The starting design was a 68-residue minibinder that lay against a helical surface of its target, a DUF305 domain-containing protein from Actinomycetota. All structures and outcomes described here were computed, so the verdicts reflect predictions rather than measured affinities.

Target sequence: MTAIIPHHRAAIQMAELDLERGESPDIRTHAENIIANQQHQIDQFTRWLDEWHGLTPEEAKEEAPREARREMAKMDRETEQMIEELRRVEEGEGFDKAFVVRMIPHHQGGIIEFLEPQSRAPHAELRVAAATGILNQEAEVVDFRTWLSAQEGED

Starting binder sequence: RTLRELREEAVEYFDDVVEPALRRDPDVAVSRAVRPRRDSDGDPVVVLHIAVATADGLTVETETFSAN

Predicted starting complex, target first:
Amino acid sequence: MTAIIPHHRAAIQMAELDLERGESPDIRTHAENIIANQQHQIDQFTRWLDEWHGLTPEEAKEEAPREARREMAKMDRETEQMIEELRRVEEGEGFDKAFVVRMIPHHQGGIIEFLEPQSRAPHAELRVAAATGILNQEAEVVDFRTWLSAQEGED
Amino acid sequence: RTLRELREEAVEYFDDVVEPALRRDPDVAVSRAVRPRRDSDGDPVVVLHIAVATADGLTVETETFSAN
Repeated sequence: MTAIIPHHRAAIQMAELDLERGESPDIRTHAENIIANQQHQIDQFTRWLDEWHGLTPEEAKEEAPREARREMAKMDRETEQMIEELRRVEEGEGFDKAFVVRMIPHHQGGIIEFLEPQSRAPHAELRVAAATGILNQEAEVVDFRTWLSAQEGED
Repeated sequence: RTLRELREEAVEYFDDVVEPALRRDPDVAVSRAVRPRRDSDGDPVVVLHIAVATADGLTVETETFSAN
């Protein structure tokens, strides 16, 4: 749960950049969907951290075991680099492609983070949230790959 | 109708109908995923996925909202 919140925040940042700088209507629809769905989950997880543990997301991060904190810090650095690379891309058609290429592995990382909670989380609310998170991100990866394939075979 | 309007309709359906009905049983958990998209004609469609956990396991159901 703790690692999922920063993962979703990063996806929202990238989606917001695509809304500013991309031009594909299909990719804009996905960017809007990412923002809406992943903000919804951030709100859920933030509420559950408070209700179940009495923690804010920041406190939960600080209280995580050292190994988990190291992994989160590594993920944060990799995500910051990805966002900075995206900021250097010119607006237009090339931006949408740069966004999609980066969002695919980012979504796959989020899917992996949900696999254990889906089957093993003690709170059923987290299990169903993980299931819907996996389903949504898998569908988006499929759509992104389909879009990329169409771009290569067209223009 | 726009994708935003259909998304709002799907969310309202979940919040006002689906979740209250299922949560009458305190042992049931439910969540949603809302997927806005366009069909082959370019018309807006919203797919609502509903995940339900009971003592028997976890299932996912689907509802579709369209302008038609």

The binder's first strand made most of the contacts, running from Ala29 to Pro36 across the target's Asn33, Asn37, His40, Val128 and Thr132. His49 and Ala51 on its second strand and Leu58 on its third covered the target's Val128, Ala131 and Leu135. From its first helix, Arg23 formed a salt bridge with the target's Glu125. Each variant was made from the best design so far, called the template, and compared with it.

## Arg32 to Asn and Ala51 to Gly

Binder Arg32 had packed against and hydrogen-bonded to target His40, while binder Ala51 rested on target Val128. Applied together, the replacements were predicted to be neutral for binding. Both smaller residues only grazed the target, and the binder's Ala29 and His49 lost some packing. The contacts did not explain why these losses were tolerated. The template was unchanged.

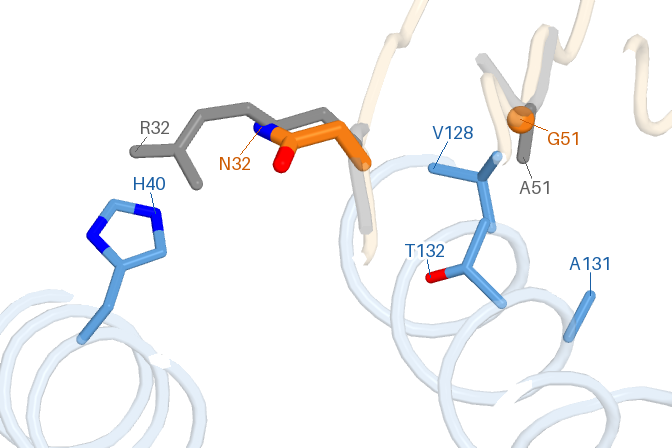
Binder Arg32 to Asn and Ala51 to Gly, with old side chains in gray, new ones in orange, and target His40, Val128, Ala131 and Thr132 in blue. Here and below, any dashes link polar atoms that lie close in one sampled model; only those that persist from model to model count as bonds in the text.

## Ala29 to Met

Binder Ala29 had nestled against target Ala124, Glu125 and Val128. All told, the Met variant was predicted to bind more weakly. It could not be placed on the target reliably, so its contacts were unknown. A space suited to a methyl group may have been too tight for methionine.

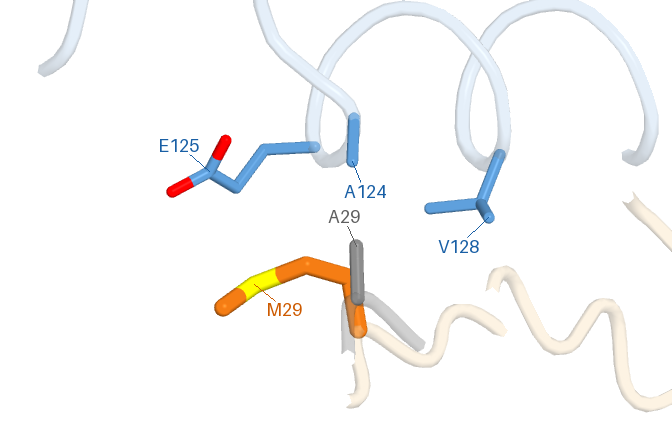
Binder Ala29 to Met beside target Ala124, Glu125 and Val128.

## Val34 to Glu

Binder Val34 had made a backbone hydrogen bond to target Asn37. With Glu in its place, the binder was predicted to hold about as tightly as the template, which was retained. Glu34 merely brushed target Asn37 and Asn136, suggesting that the lost bond had contributed little in this design.

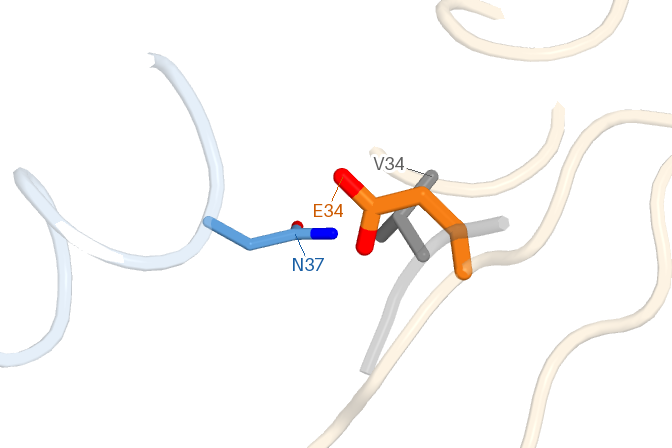
Binder Val34 to Glu near target Asn37.

## Ser31 to Asp and Pro36 to Gly

Binder Ser31 had touched target Val128 and hydrogen-bonded to Thr132, and binder Pro36 had leaned on target Asn33. This variant probably bound far more strongly, according to the prediction, and became the template.

Asp31 hydrogen-bonded to target His40 and Gln44 while lying against Val128, Ala129 and Thr132. Gly36 made a backbone hydrogen bond to target Asn33. Binder Arg7 also engaged target Thr29 and Glu32, although binder Ala33 left Thr132. A short carboxylate is a good acceptor for histidine and glutamine, while glycine frees a backbone that proline constrains. Either or both could have produced the gain.

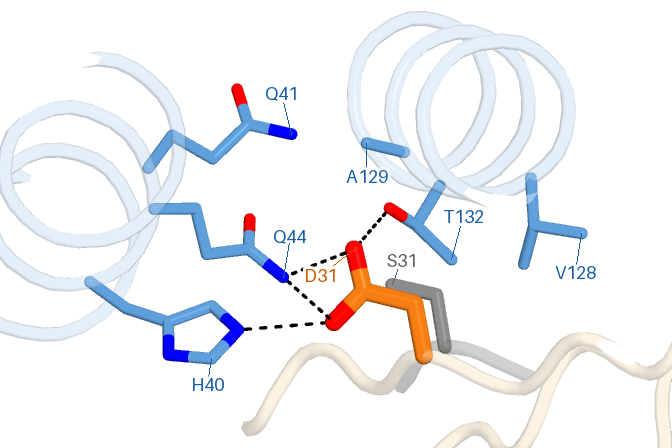
Binder Ser31 to Asp among target His40, Gln41, Gln44, Val128, Ala129 and Thr132.

## Val34 to Asp

Binder Val34 still made its backbone hydrogen bond to target Asn37. The Asp variant was predicted to bind less tightly than the template and was set aside. That bond survived, but binder Arg7 lost its hydrogen bond to target Thr29 and its packing on Glu32, while binder Arg35 and Leu58 gained contacts. Aspartate's poor fit to strand geometry may have mattered, since the more strand-tolerant Glu had been neutral, albeit on an earlier template.

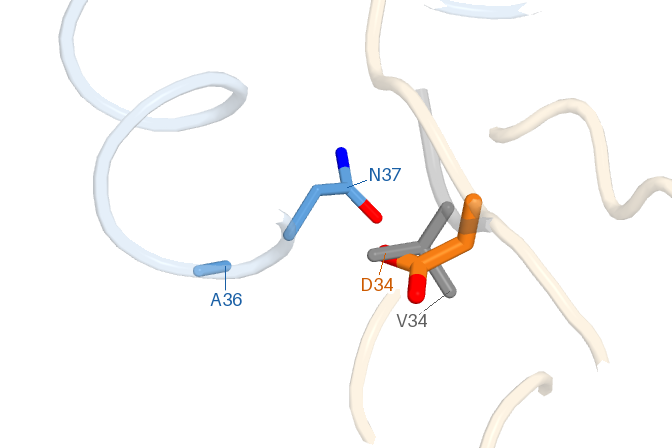
Binder Val34 to Asp near target Ala36 and Asn37.

## Asp31 to Thr and Arg32 to Asn

Both original binder residues had hydrogen-bonded to target His40, with Asp31 also bonding to Gln44. Predicted binding decreased, and the template stayed. Thr31 kept the Gln44 bond and the Val128 contact, but Asn32 scarcely reached the target, leaving neither bonded to His40. That loss was a plausible cause, though the two replacements could not be separated.

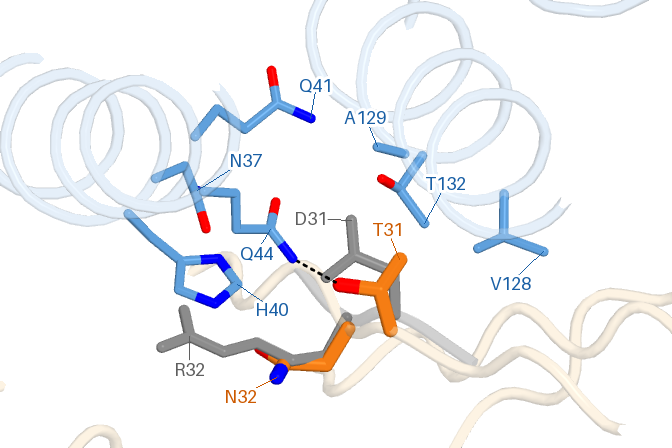
Binder Asp31 to Thr and Arg32 to Asn, with target Asn37, His40, Gln41, Gln44, Val128, Ala129 and Thr132.

## Asp31 to Val

Binder Asp31 had combined hydrogen bonds to target His40 and Gln44 with packing on Val128, Ala129 and Thr132. On its own, Val was predicted to be highly detrimental and was rejected. No dependable binding arrangement emerged. Valine is close to aspartate in size but has no polar group, so it likely left the target's polar side chains without a partner.

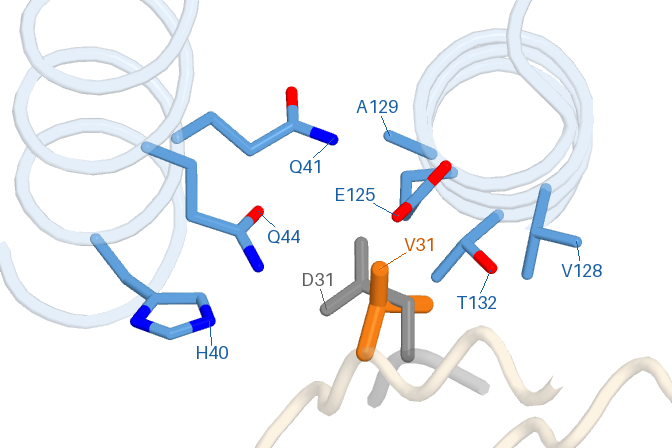
Binder Asp31 to Val, with target His40, Gln41, Gln44, Glu125, Val128, Ala129 and Thr132.

## Arg35 to Ser

Binder Arg35 had lain against target Ala139 and formed a salt bridge with Asp143. Overall, the Ser variant was expected to bind no differently, so Arg stayed. Ser35 hydrogen-bonded to target Asn136, as did the backbone of binder Val34. These new bonds may have offset the lost salt bridge.

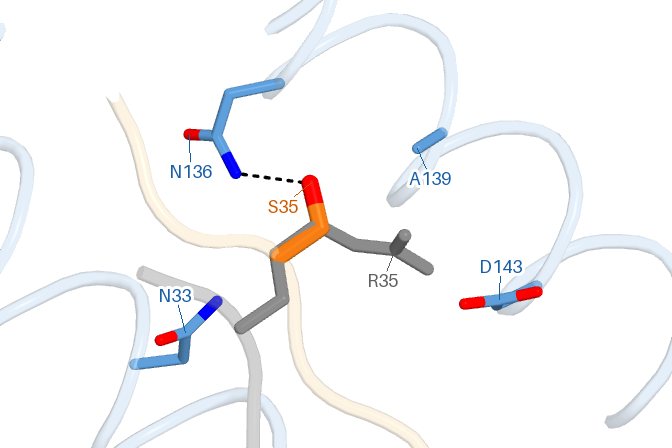
Binder Arg35 to Ser near target Asn33, Asn136, Ala139 and Asp143.

## Arg7 to Thr and Asp31 to Gln

Binder Arg7 had formed a salt bridge with target Glu32 and hydrogen bonds to Asn33 and the Thr29 backbone. Binder Asp31 had bonded to target His40 and Gln44. The resulting design was modelled as a looser binder than the template and was dropped.

Thr7 only skimmed target Ala36. Gln31 preserved the bonds to His40 and Gln44 but lost contact with Val128, and binder His49 and Leu58 lost packing too. The longer, uncharged glutamine may have seated the strands less well, but the replacement at position 7 could also have contributed.

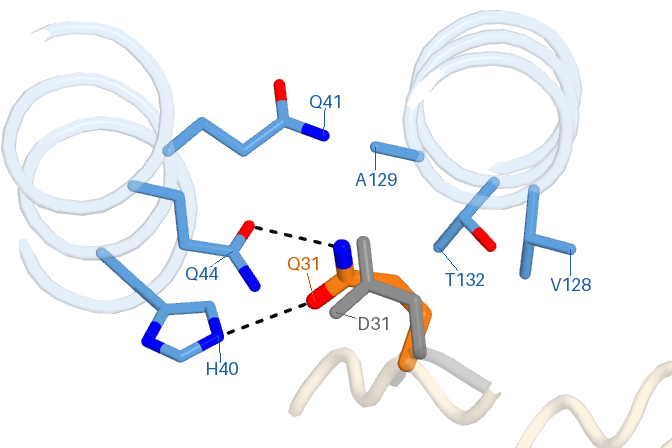
Binder Asp31 to Gln among target His40, Gln41, Gln44, Val128, Ala129 and Thr132.

## Arg37 to Lys

Binder Arg37 had only a glancing contact with target Thr29. The Lys variant was computed to bind more strongly and became the template. Lys37 kept the positive charge and touched Thr29 just as lightly, while binder Leu58 gained contact with target Arg127. These small differences did not clearly explain the improvement.

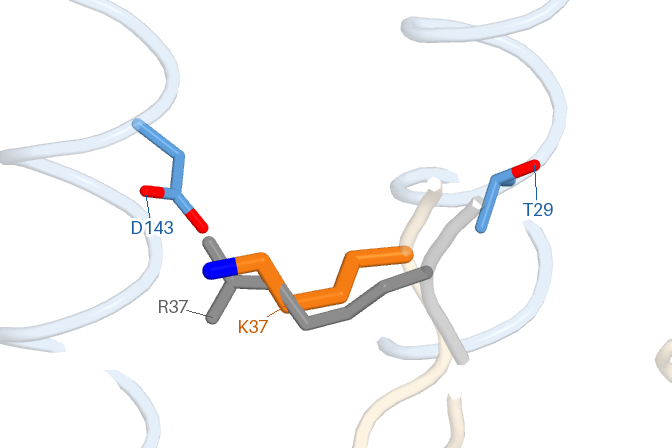
Binder Arg37 to Lys, with target Thr29 and Asp143.

## Asp31 to Leu

Binder Asp31 remained bonded to target His40 and Gln44 and rested on Val128 and Ala129. The Leu variant was predicted to bind far less tightly and was discarded. Like the Val variant, it had no trustworthy placement. Leucine resembles aspartate in its branching, so this suggested that shape could not substitute for polar chemistry.

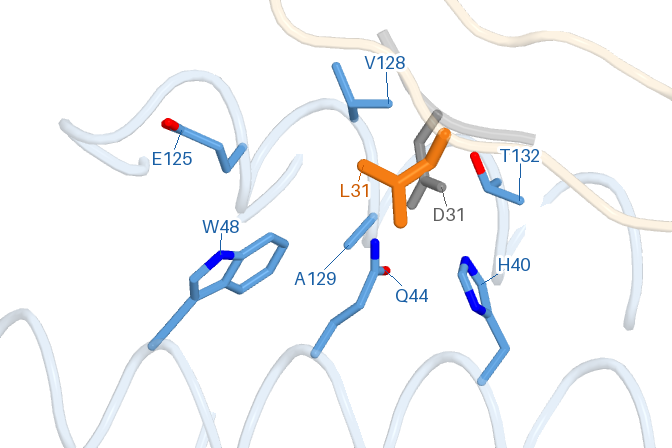
Binder Asp31 to Leu, with target His40, Gln44, Trp48, Glu125, Val128, Ala129 and Thr132.

## Arg7 to Asp

Binder Arg7 had engaged target Thr29, Glu32 and Asn33 through hydrogen bonds, packing and a salt bridge. Predicted binding was essentially unchanged, and the template kept Arg. Asp7 made no lasting contact with the target. Arginine's interactions therefore seemed dispensable, perhaps because water competes well for polar groups at the edge of an interface.

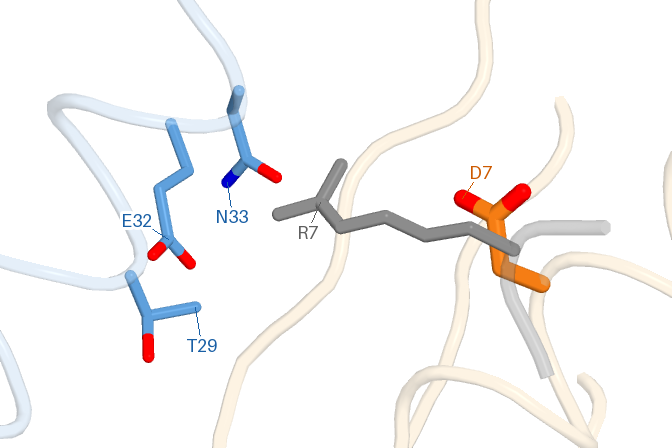
Binder Arg7 to Asp near target Thr29, Glu32 and Asn33.

## Arg32 to Tyr

In this template, binder Arg32 lay against target His40 without a hydrogen bond. Applied to this binder, Tyr was predicted to be beneficial and was carried forward. Tyr32 both packed against His40 and hydrogen-bonded to it, even as binder Arg35, His49 and Ala51 lost contacts. A rigid aromatic ring with a hydroxyl group likely suited the histidine better than flexible arginine did.

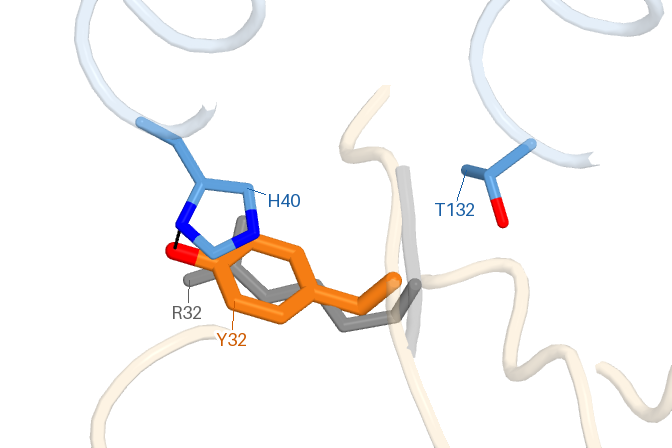
Binder Arg32 to Tyr beside target His40 and Thr132.

## Ala53 to Leu

Binder Ala53, on the second strand, had touched target Val128. All told, the Leu variant was predicted to bind more strongly, and it became the template. Leu53 kept that contact and extended to target Arg127. The larger side chain probably buried more nonpolar surface, against the valine and the hydrocarbon portion of the arginine.

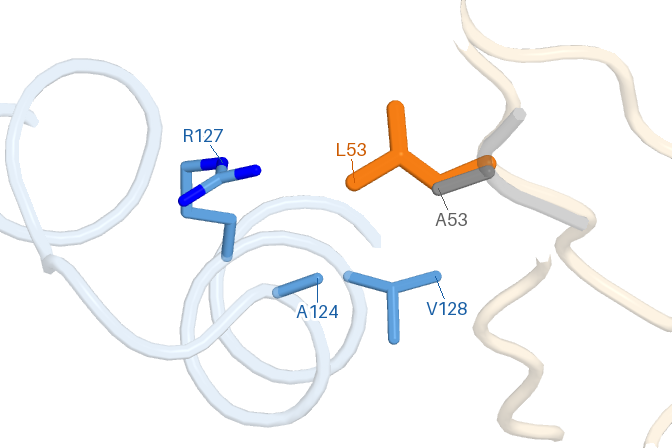
Binder Ala53 to Leu beside target Ala124, Arg127 and Val128.

## Arg35 to His

By now binder Arg35 only grazed target Asn33, Asn136 and Ala139. With His there, the design was modelled as a looser binder than the template, so Arg remained. His35 had similarly faint contacts with target His30, Asn33 and Asp143, which offered no clear explanation. Because Ser had been tolerated earlier, loss of charge alone seemed an unlikely cause.

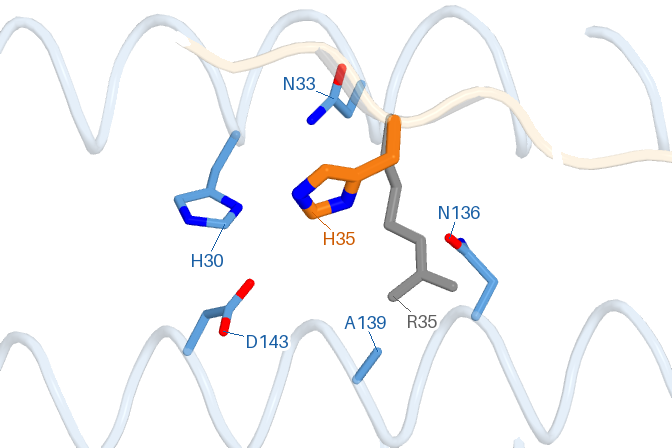
Binder Arg35 to His near target His30, Asn33, Asn136, Ala139 and Asp143.

## Asp31 to Tyr

Binder Asp31 still linked target His40 and Gln44 to the surface around Val128 and Ala129. The Tyr variant was expected to bind far less strongly and was not kept. Tyr31 hydrogen-bonded to His40 and packed widely, reaching Gln41 and Thr132, but lost the bond to Gln44. Extra bulk apparently could not replace a compact, charged acceptor.

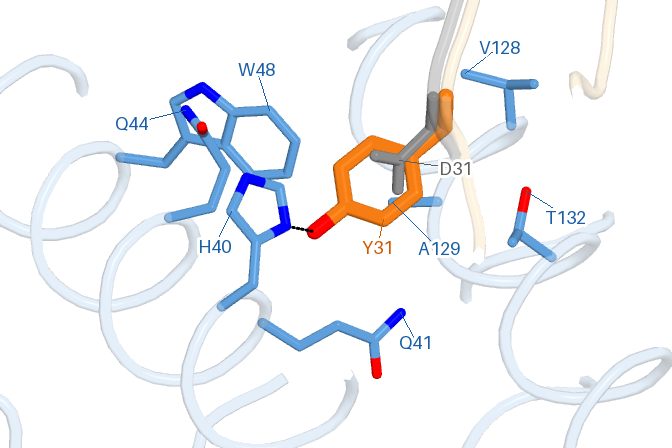
Binder Asp31 to Tyr, with target His40, Gln41, Gln44, Trp48, Val128, Ala129 and Thr132.

## Arg23 to Pro

Binder Arg23 had maintained its salt bridge with target Glu125. The Pro variant was predicted to bind about as tightly as the template, which stayed in place. Pro23 made no persistent target contact, but binder Ala29, Arg35 and Leu53 gained contacts with target Glu125, Asp143 and Ala124, respectively. Either these compensated or the original salt bridge had added little.

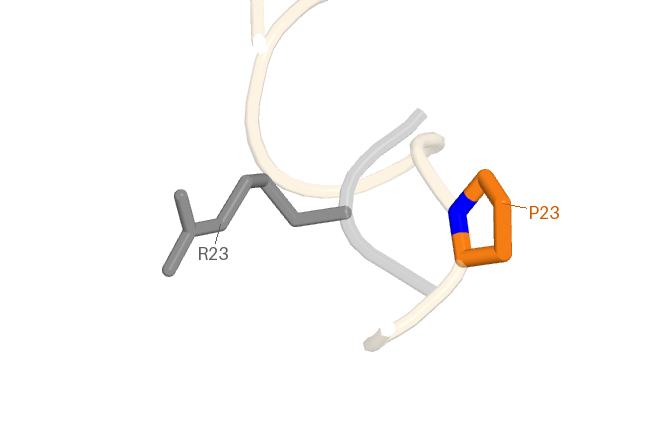
Binder Arg23 to Pro, with the old binder overlaid on the new pose and no target residue near enough to draw.

## What the target favored

The best design was the template produced by Ala53 to Leu, which also carried Ser31 to Asp, Pro36 to Gly, Arg37 to Lys and Arg32 to Tyr. It was predicted to bind far more strongly than the starting design, through a confidently modelled interface.

Final binder sequence: RTLRELREEAVEYFDDVVEPALRRDPDVAVDYAVRGKRDSDGDPVVVLHIAVLTADGLTVETETFSAN

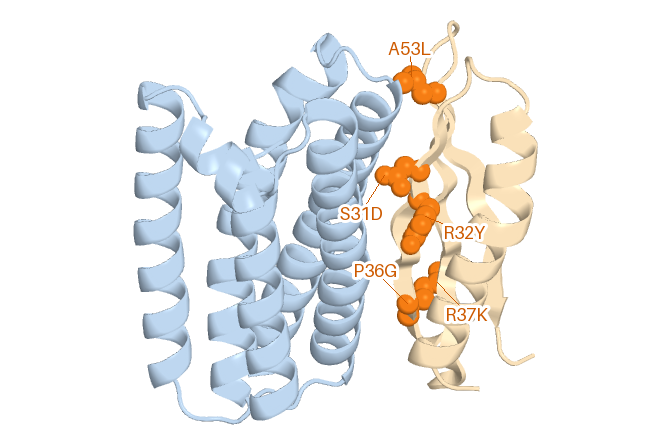
The final complex, with the target in pale blue, the binder in pale orange and side chains that differ from the start as orange spheres.

The predictions favored a compact, charged hydrogen-bond acceptor at binder position 31, facing target His40 and Gln44, with an aromatic Tyr32 beside it also engaging His40. Around target Val128, they favored nonpolar residues sized to the space: small Ala at binder position 29 and larger Leu at 53. The binder's Val34 and Gly36 added backbone bonds to target Asn37 and Asn33, although glycine's own contribution was never isolated. Lys was preferred to Arg at binder position 37 for unclear reasons.

The salt bridges from binder positions 7, 23 and 35 could each be given up with little predicted cost. The replacements to avoid were Met at 29, Asp at 34, His at 35 and, above all, nonpolar or bulky side chains at 31.